# Editing a minibinder against prefoldin subunit 2

The target is prefoldin subunit 2 from Diptera.

Target sequence: MSSEQIKNAKLIENEFQQLRNEQRNLVDNLGTLEMDLKEHKNVIETLKTVDPDRKCFRLIDGLLCERTVRVVMPQLIENKDLLEKNITKVTEDIIKKGEQINKYKQEHNIKFRGERAAGAGE

Starting binder: QDELDFLVIVQRTRPYSGRMSPEDRAALRALLGRIEEARAAGEEPSPEEIQELLRLYERSNGAVPLRVGTFSEFLEELRAL

Folding the sequences together gives this model.
Amino acid sequence: MSSEQIKNAKLIENEFQQLRNEQRNLVDNLGTLEMDLKEHKNVIETLKTVDPDRKCFRLIDGLLCERTVRVVMPQLIENKDLLEKNITKVTEDIIKKGEQINKYKQEHNIKFRGERAAGAGE
Amino acid sequence: QDELDFLVIVQRTRPYSGRMSPEDRAALRALLGRIEEARAAGEEPSPEEIQELLRLYERSNGAVPLRVGTFSEFLEELRAL
Repeated sequence: MSSEQIKNAKLIENEFQQLRNEQRNLVDNLGTLEMDLKEHKNVIETLKTVDPDRKCFRLIDGLLCERTVRVVMPQLIENKDLLEKNITKVTEDIIKKGEQINKYKQEHNIKFRGERAAGAGE
Repeated sequence: QDELDFLVIVQRTRPYSGRMSPEDRAALRALLGRIEEARAAGEEPSPEEIQELLRLYERSNGAVPLRVGTFSEFLEELRAL
């Protein structure tokens, strides 16, 4: 292989790995969002069984507010709904990134483990 | 009695990556002692004490974005740290 062919192969591999890293970051973000959604659902279900006038203190990033369950419940439900929308968006972005990765792999004949050399007749 | 064992909701909108220093641990133990004595006497902790206790809780629980429980449950968790 020529020096230019080696350089191009390295650039292609680096770009491919960047795409995969971007997808991994999206998948990690999705996991965080799904955990947060599960926590919101659990708390909302628990609070449904509590007297709506029960006193609660709410701390959000260091800000303390005295509230009741009646006031807090709609705020938690709104957060849950926003999390669901964010999860849908991130899931769509993961799918789009996967399509981008597959197209790049196909265009440059990149193989996974165990696939190398098998398709020499491309 | 309900006023003394109110609910506490701690929500973090960003992760906290710090660790609890020895100074924070000492402050936590001193604060817990004062709050437990006040509660045994039937006194509600001040808003300032609640805020400081929960700030220390946030430093001990870096990955949890939302936590709800009774104040007694939070005290038990903090005592175990």

Every structure and outcome here comes from computation, and none from measurement.

## 1. V68A

What does V68A do in the binder's second strand?

The modelled interaction gets weaker. V68 rests against target V43, and the mutant cannot be placed reliably on the target. Alanine is probably too short to maintain this hydrophobic contact. The starting sequence remains the working design.

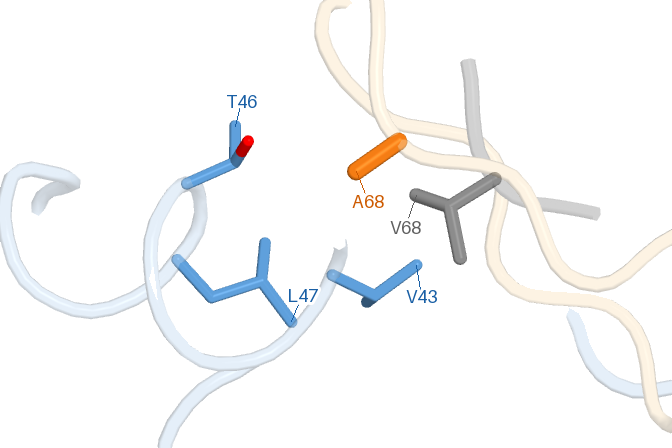
V68A beside target V43, T46 and L47, with the old side chain gray, the new one orange and target residues blue. Throughout, dashed lines are the polar contacts of just the one model drawn; the text counts only contacts that most of the models share.

## 2. L7Y

How does L7Y, in the first strand, compare?

It is inferior by the score. L7 nestles against target R54 and C56, while its backbone pairs with target K55 and F57. The mutant's binding position is uncertain, but a rigid ring may fit poorly beside the paired strands.

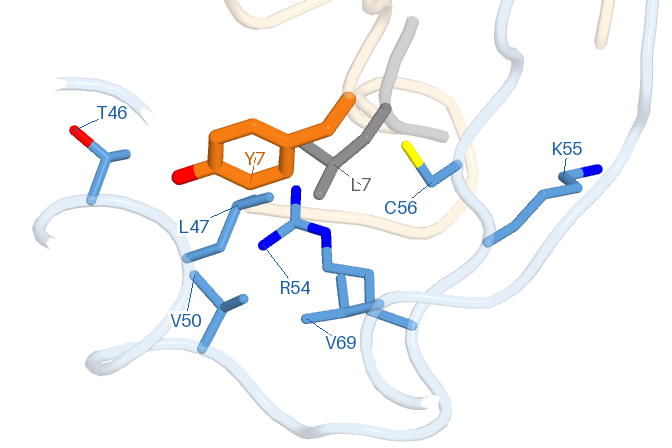
L7Y among target residues including V50, R54, K55 and C56.

## 3. P65R

What follows from the loop edit P65R?

Predicted affinity increases. Proline merely touches D36 on a target helix, whereas arginine forms a salt bridge with it and also reaches target T32. The charge pairing plausibly outweighs a lost contact between binder V10 and target L59. P65R joins the working design.

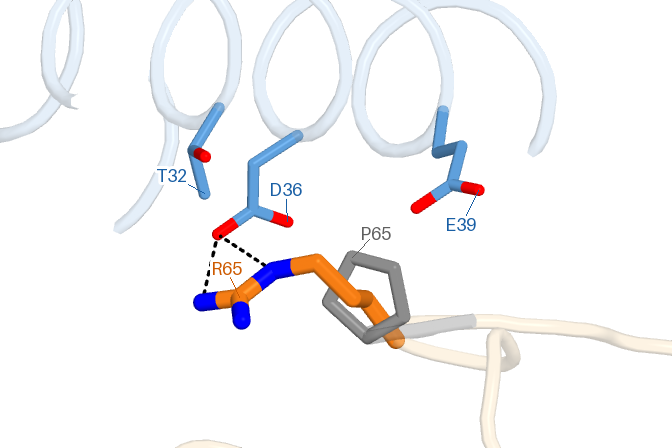
P65R with target T32, D36 and E39.

## 4. G69V

G69V adds a side chain to the second strand. With what result?

The predicted effect is negative. Neither residue touches the target consistently. Elsewhere, the backbone of binder R65 gains a hydrogen bond to target E39, and binder R55 stops resting against target G62. These shifts do not clearly explain the outcome.

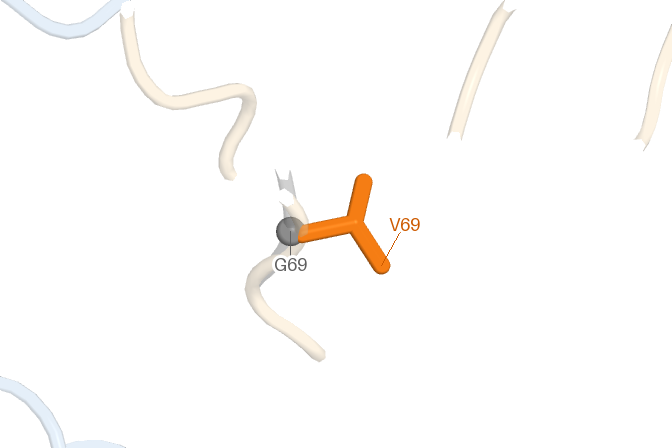
G69V, with no target residue near enough to draw.

## 5. E58S

How does E58S fare in the second helix?

This mutant is far inferior by the score. Although charged, E58 lies against hydrophobic target L59, presumably using the carbon portion of its side chain. Serine may lack that reach, though the model offers no dependable arrangement to inspect.

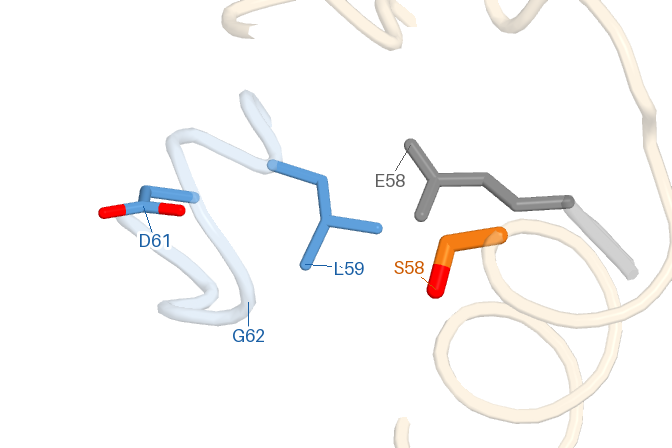
E58S near target L59, D61 and G62.

## 6. L7F

What happens with L7F in the first strand?

Predicted affinity decreases sharply. Leucine's fit against target R54 and C56 gives way to an unsettled complex. Phenylalanine has no hydroxyl, so the difficulty it shares with tyrosine is probably the ring's shape or bulk.

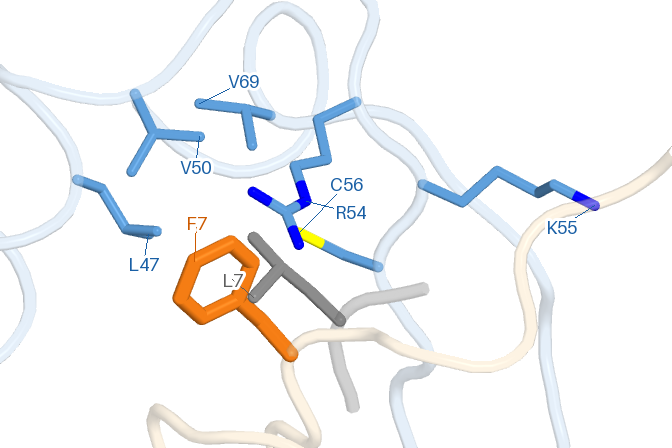
L7F with target L47, V50, R54, K55, C56 and V69.

## 7. T13H

What does T13H do in the loop after the first strand?

The modelled interaction gets much weaker. T13 sits against target D61 and hydrogen-bonds to it through both backbone and side chain. The mutant has no reliable placement, and histidine may be too large to reproduce the small hydroxyl's geometry.

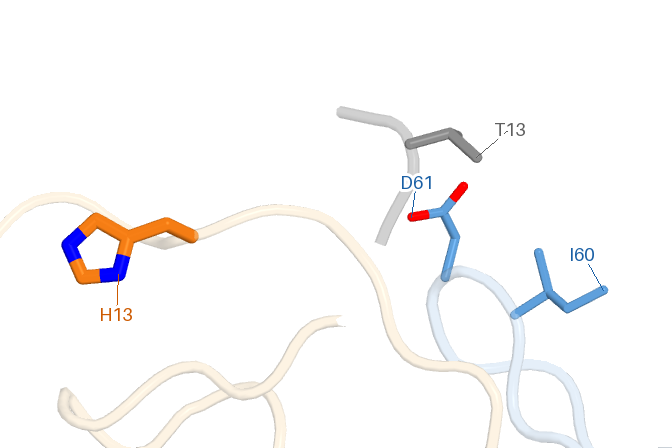
T13H overlaid on the working design's pose, beside target I60 and D61.

## 8. R55H

How does the design respond to R55H in the second helix?

The predicted effect is strongly negative. R55 leans on G62 in a target loop and hydrogen-bonds to its backbone. Histidine is shorter and mostly uncharged, so it may miss that bond, although its actual contacts are unresolved.

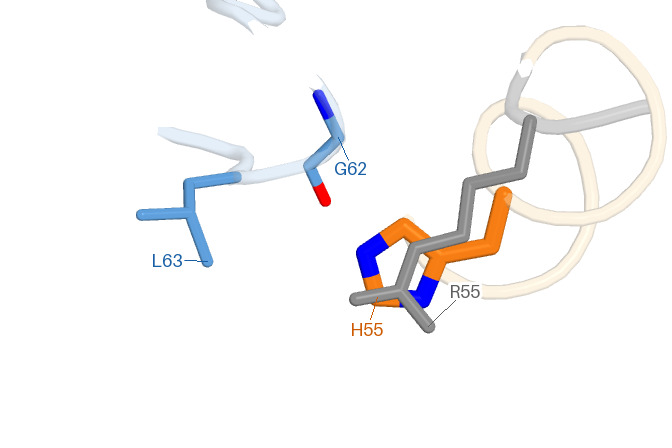
R55H superimposed on the working design's pose, with target G62 and L63.

## 9. Q11K

Q11K puts a positive charge in the first strand. What is the outcome?

By the score, the mutant is far inferior. Q11 pairs its backbone with target L59 and D61, and its side chain hydrogen-bonds to target R58. The mutant's docking is uncertain. Lysine cannot accept a hydrogen bond from arginine and may repel it.

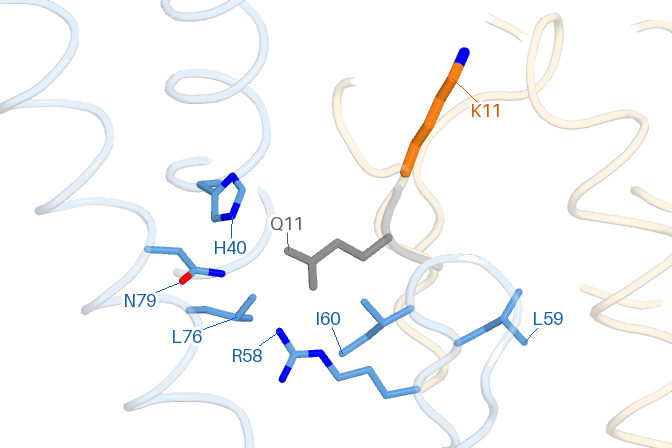
Q11K laid onto the working design's pose, near target residues including R58, L59 and I60.

## 10. Q11N

What about Q11N at the same position?

Predicted affinity decreases greatly, and no trustworthy complex emerges. Asparagine keeps the amide but is one carbon shorter. This suggests that the bond to target R58 depends on reach as well as chemistry.

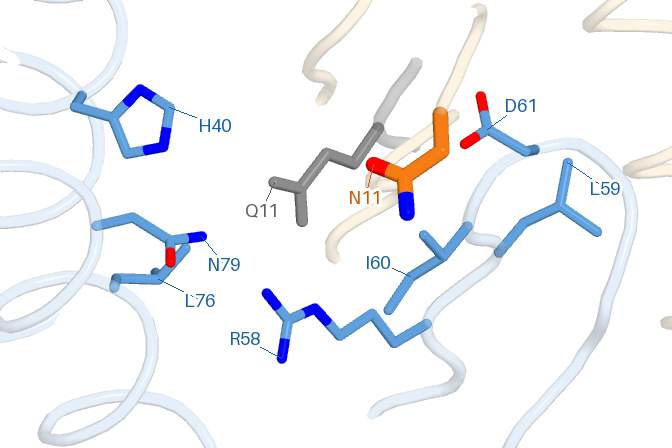
Q11N overlaid on the working design's pose, near target residues including R58, L59, I60 and D61.

## 11. R12G

What comes of R12G, just past the first strand?

The modelled interaction becomes far weaker. R12 only grazes target D61, and the mutant cannot be positioned with confidence, so contacts explain little. Glycine might loosen the loop or remove a longer-range attraction to that aspartate.

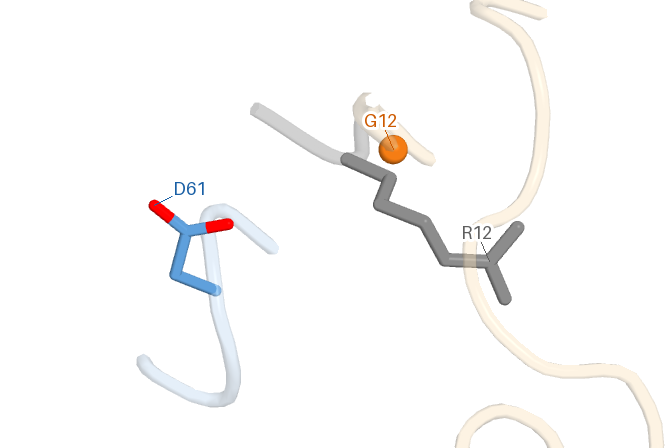
R12G beside target D61.

## 12. L7S

How does L7S, a small polar replacement in the first strand, perform?

It is far inferior by the score, with no settled binding position. Serine probably cannot fill the space leucine occupies against target R54 and C56. Together with the aromatic mutants, this points to a preference for a medium-sized aliphatic side chain.

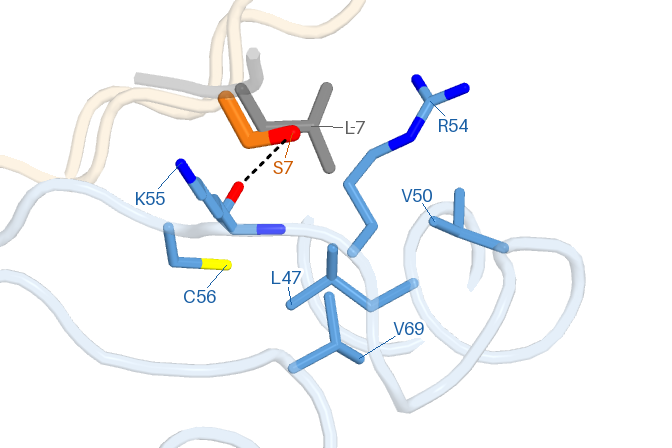
L7S amid target L47, V50, R54, K55, C56 and V69.

## 13. R65Y

What does R65Y do in the loop before the second strand?

Its predicted effect is strongly negative. R65 touches target T32 and forms a salt bridge with target D36, which neutral tyrosine cannot do. The mutant's contacts are unknown, but arginine's advantage over both tyrosine and proline suggests that charge matters.

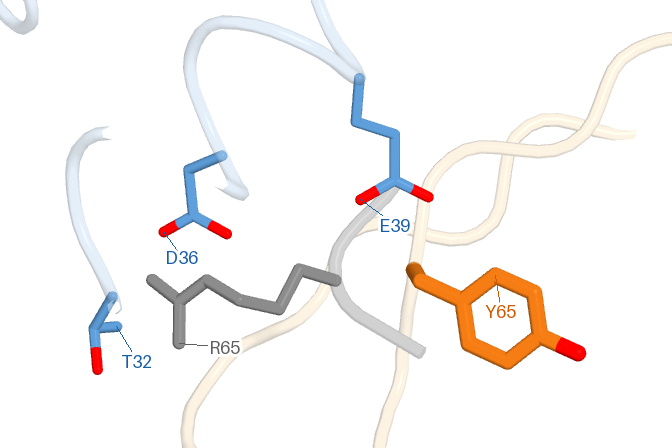
R65Y near target T32, D36 and E39.

## 14. Q11I

How does Q11I, with a strand-favoring side chain, compare?

Predicted affinity decreases steeply, and the model finds no convincing placement. Isoleucine's side chain cannot hydrogen-bond to target R58. All three replacements are consistent with a need for glutamine's combination of length and polarity.

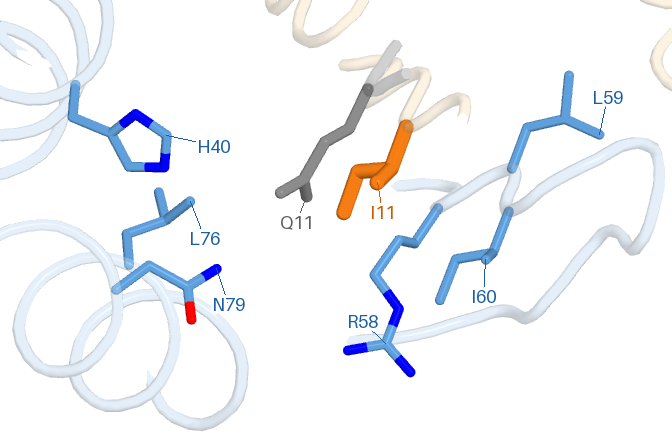
Q11I with target H40, R58, L59, I60, L76 and N79.

## 15. P47F

What results from P47F in the second helix?

The mutant is superior by the score. Proline hardly reaches target L64, while phenylalanine lies against both F57 and L64 on the target's strands. Covering this hydrophobic patch probably outweighs a new close approach between two negative charges, binder E58 and target D61. The working design now carries P47F+P65R.

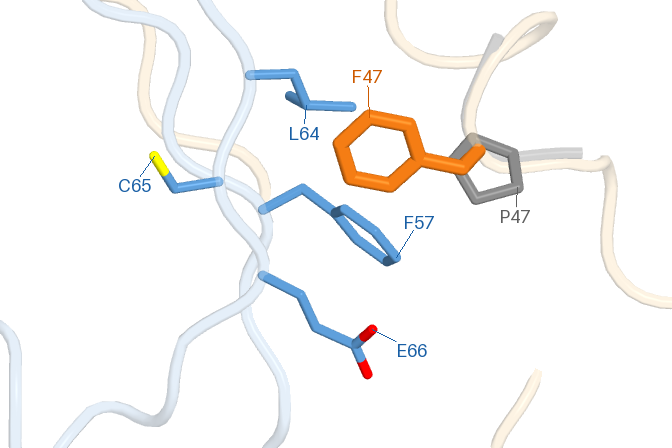
P47F beside target F57, L64, C65 and E66.

## 16. L54A

What does L54A do further along that helix?

The modelled interaction gets weaker. Alanine retains leucine's contact with target L59 and adds one with target G62, but its neighbors rearrange. Binder Q11 now touches target I60, and binder Q51 hydrogen-bonds to the G62 backbone. Meanwhile, binder R55 loses its hydrogen bond and packing with G62, and binder E58 shifts from target L59 to D61. Leucine's bulk may seat the helix better.

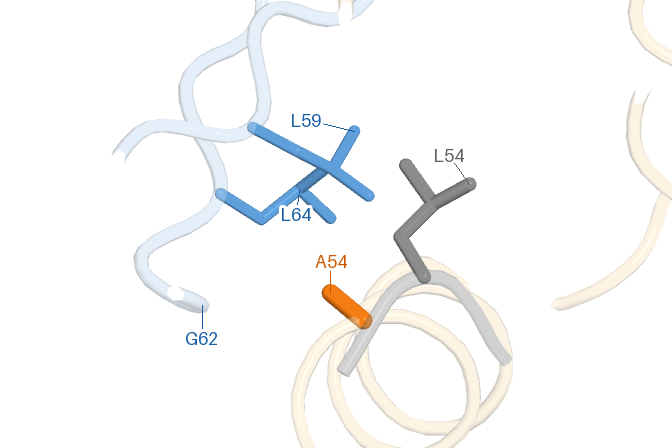
L54A with target L59, G62 and L64.

## 17. I50E

How does I50E, also in the second helix, turn out?

The predicted effect is large and negative. I50 covers target F57 and L64, and the mutant has no dependable bound arrangement. Burying a carboxylate against this hydrophobic patch would probably be costly.

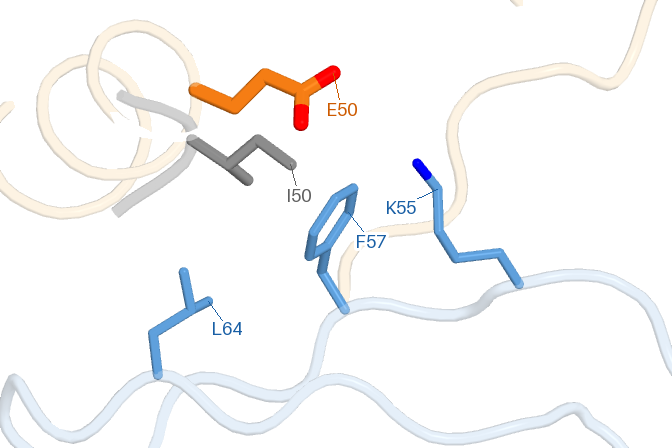
I50E near target K55, F57 and L64.

## 18. G62P

What is the effect of G62P in a binder loop?

Predicted affinity increases, and the edit is kept. Neither glycine nor proline makes a lasting target contact. Elsewhere, binder R12 gains packing and a salt bridge with target D61, binder E58 no longer crowds that aspartate, and binder T13 loses its packing there but keeps its hydrogen bonds. Proline may stiffen the loop and favor this arrangement, though the contacts do not establish how.

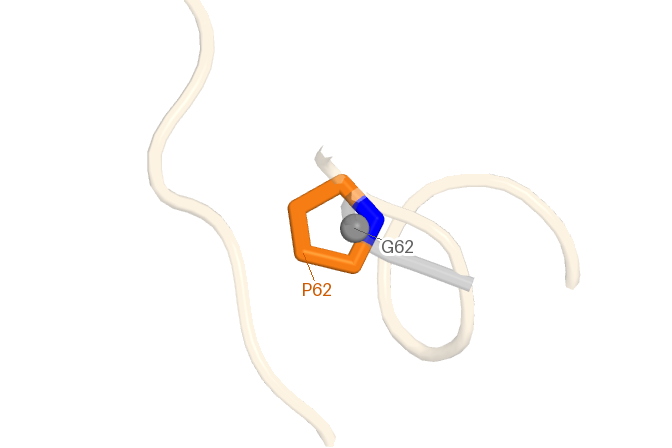
G62P, with no target residue close enough to show.

## What the target asks of a binder

The best design carries P47F+G62P+P65R. It is far superior to the start by the score, and its interface is predicted with confidence.

Final sequence: QDELDFLVIVQRTRPYSGRMSPEDRAALRALLGRIEEARAAGEEPSFEEIQELLRLYERSNPAVRLRVGTFSEFLEELRAL

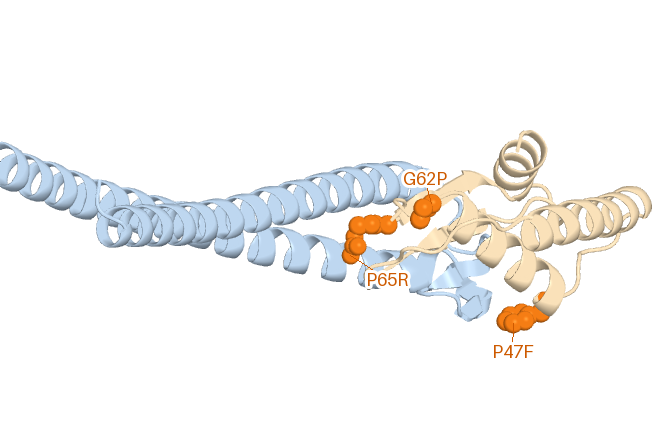
The final complex, with the target pale blue, the binder pale orange and the side chains changed by P47F+G62P+P65R as orange spheres.

The predictions favor a binder strand that pairs with the target's backbone from K55 to D61, using binder L7, I9 and Q11. Leucine suits position 7 better than aromatic residues or serine, and glutamine at 11 reaches target R58. Just beyond, binder R12 and T13 offer target D61 a positive charge and a small hydrogen-bond donor.

On the binder's second helix, they favor hydrophobic F47 and I50 over target F57 and L64, the reach of L54 and E58 toward target L59, and R55 bonding to the backbone of target G62. Against the target's helices, binder R65 supplies a positive charge for target D36, while hydrophobic L66 and V68 cover target V43. Away from direct contact, proline is preferred at binder position 62, and glycine over valine at 69.

The predictions argue against shortening the packing side chains, putting charge on the hydrophobic patch, and replacing polar partners with residues of different reach or chemistry.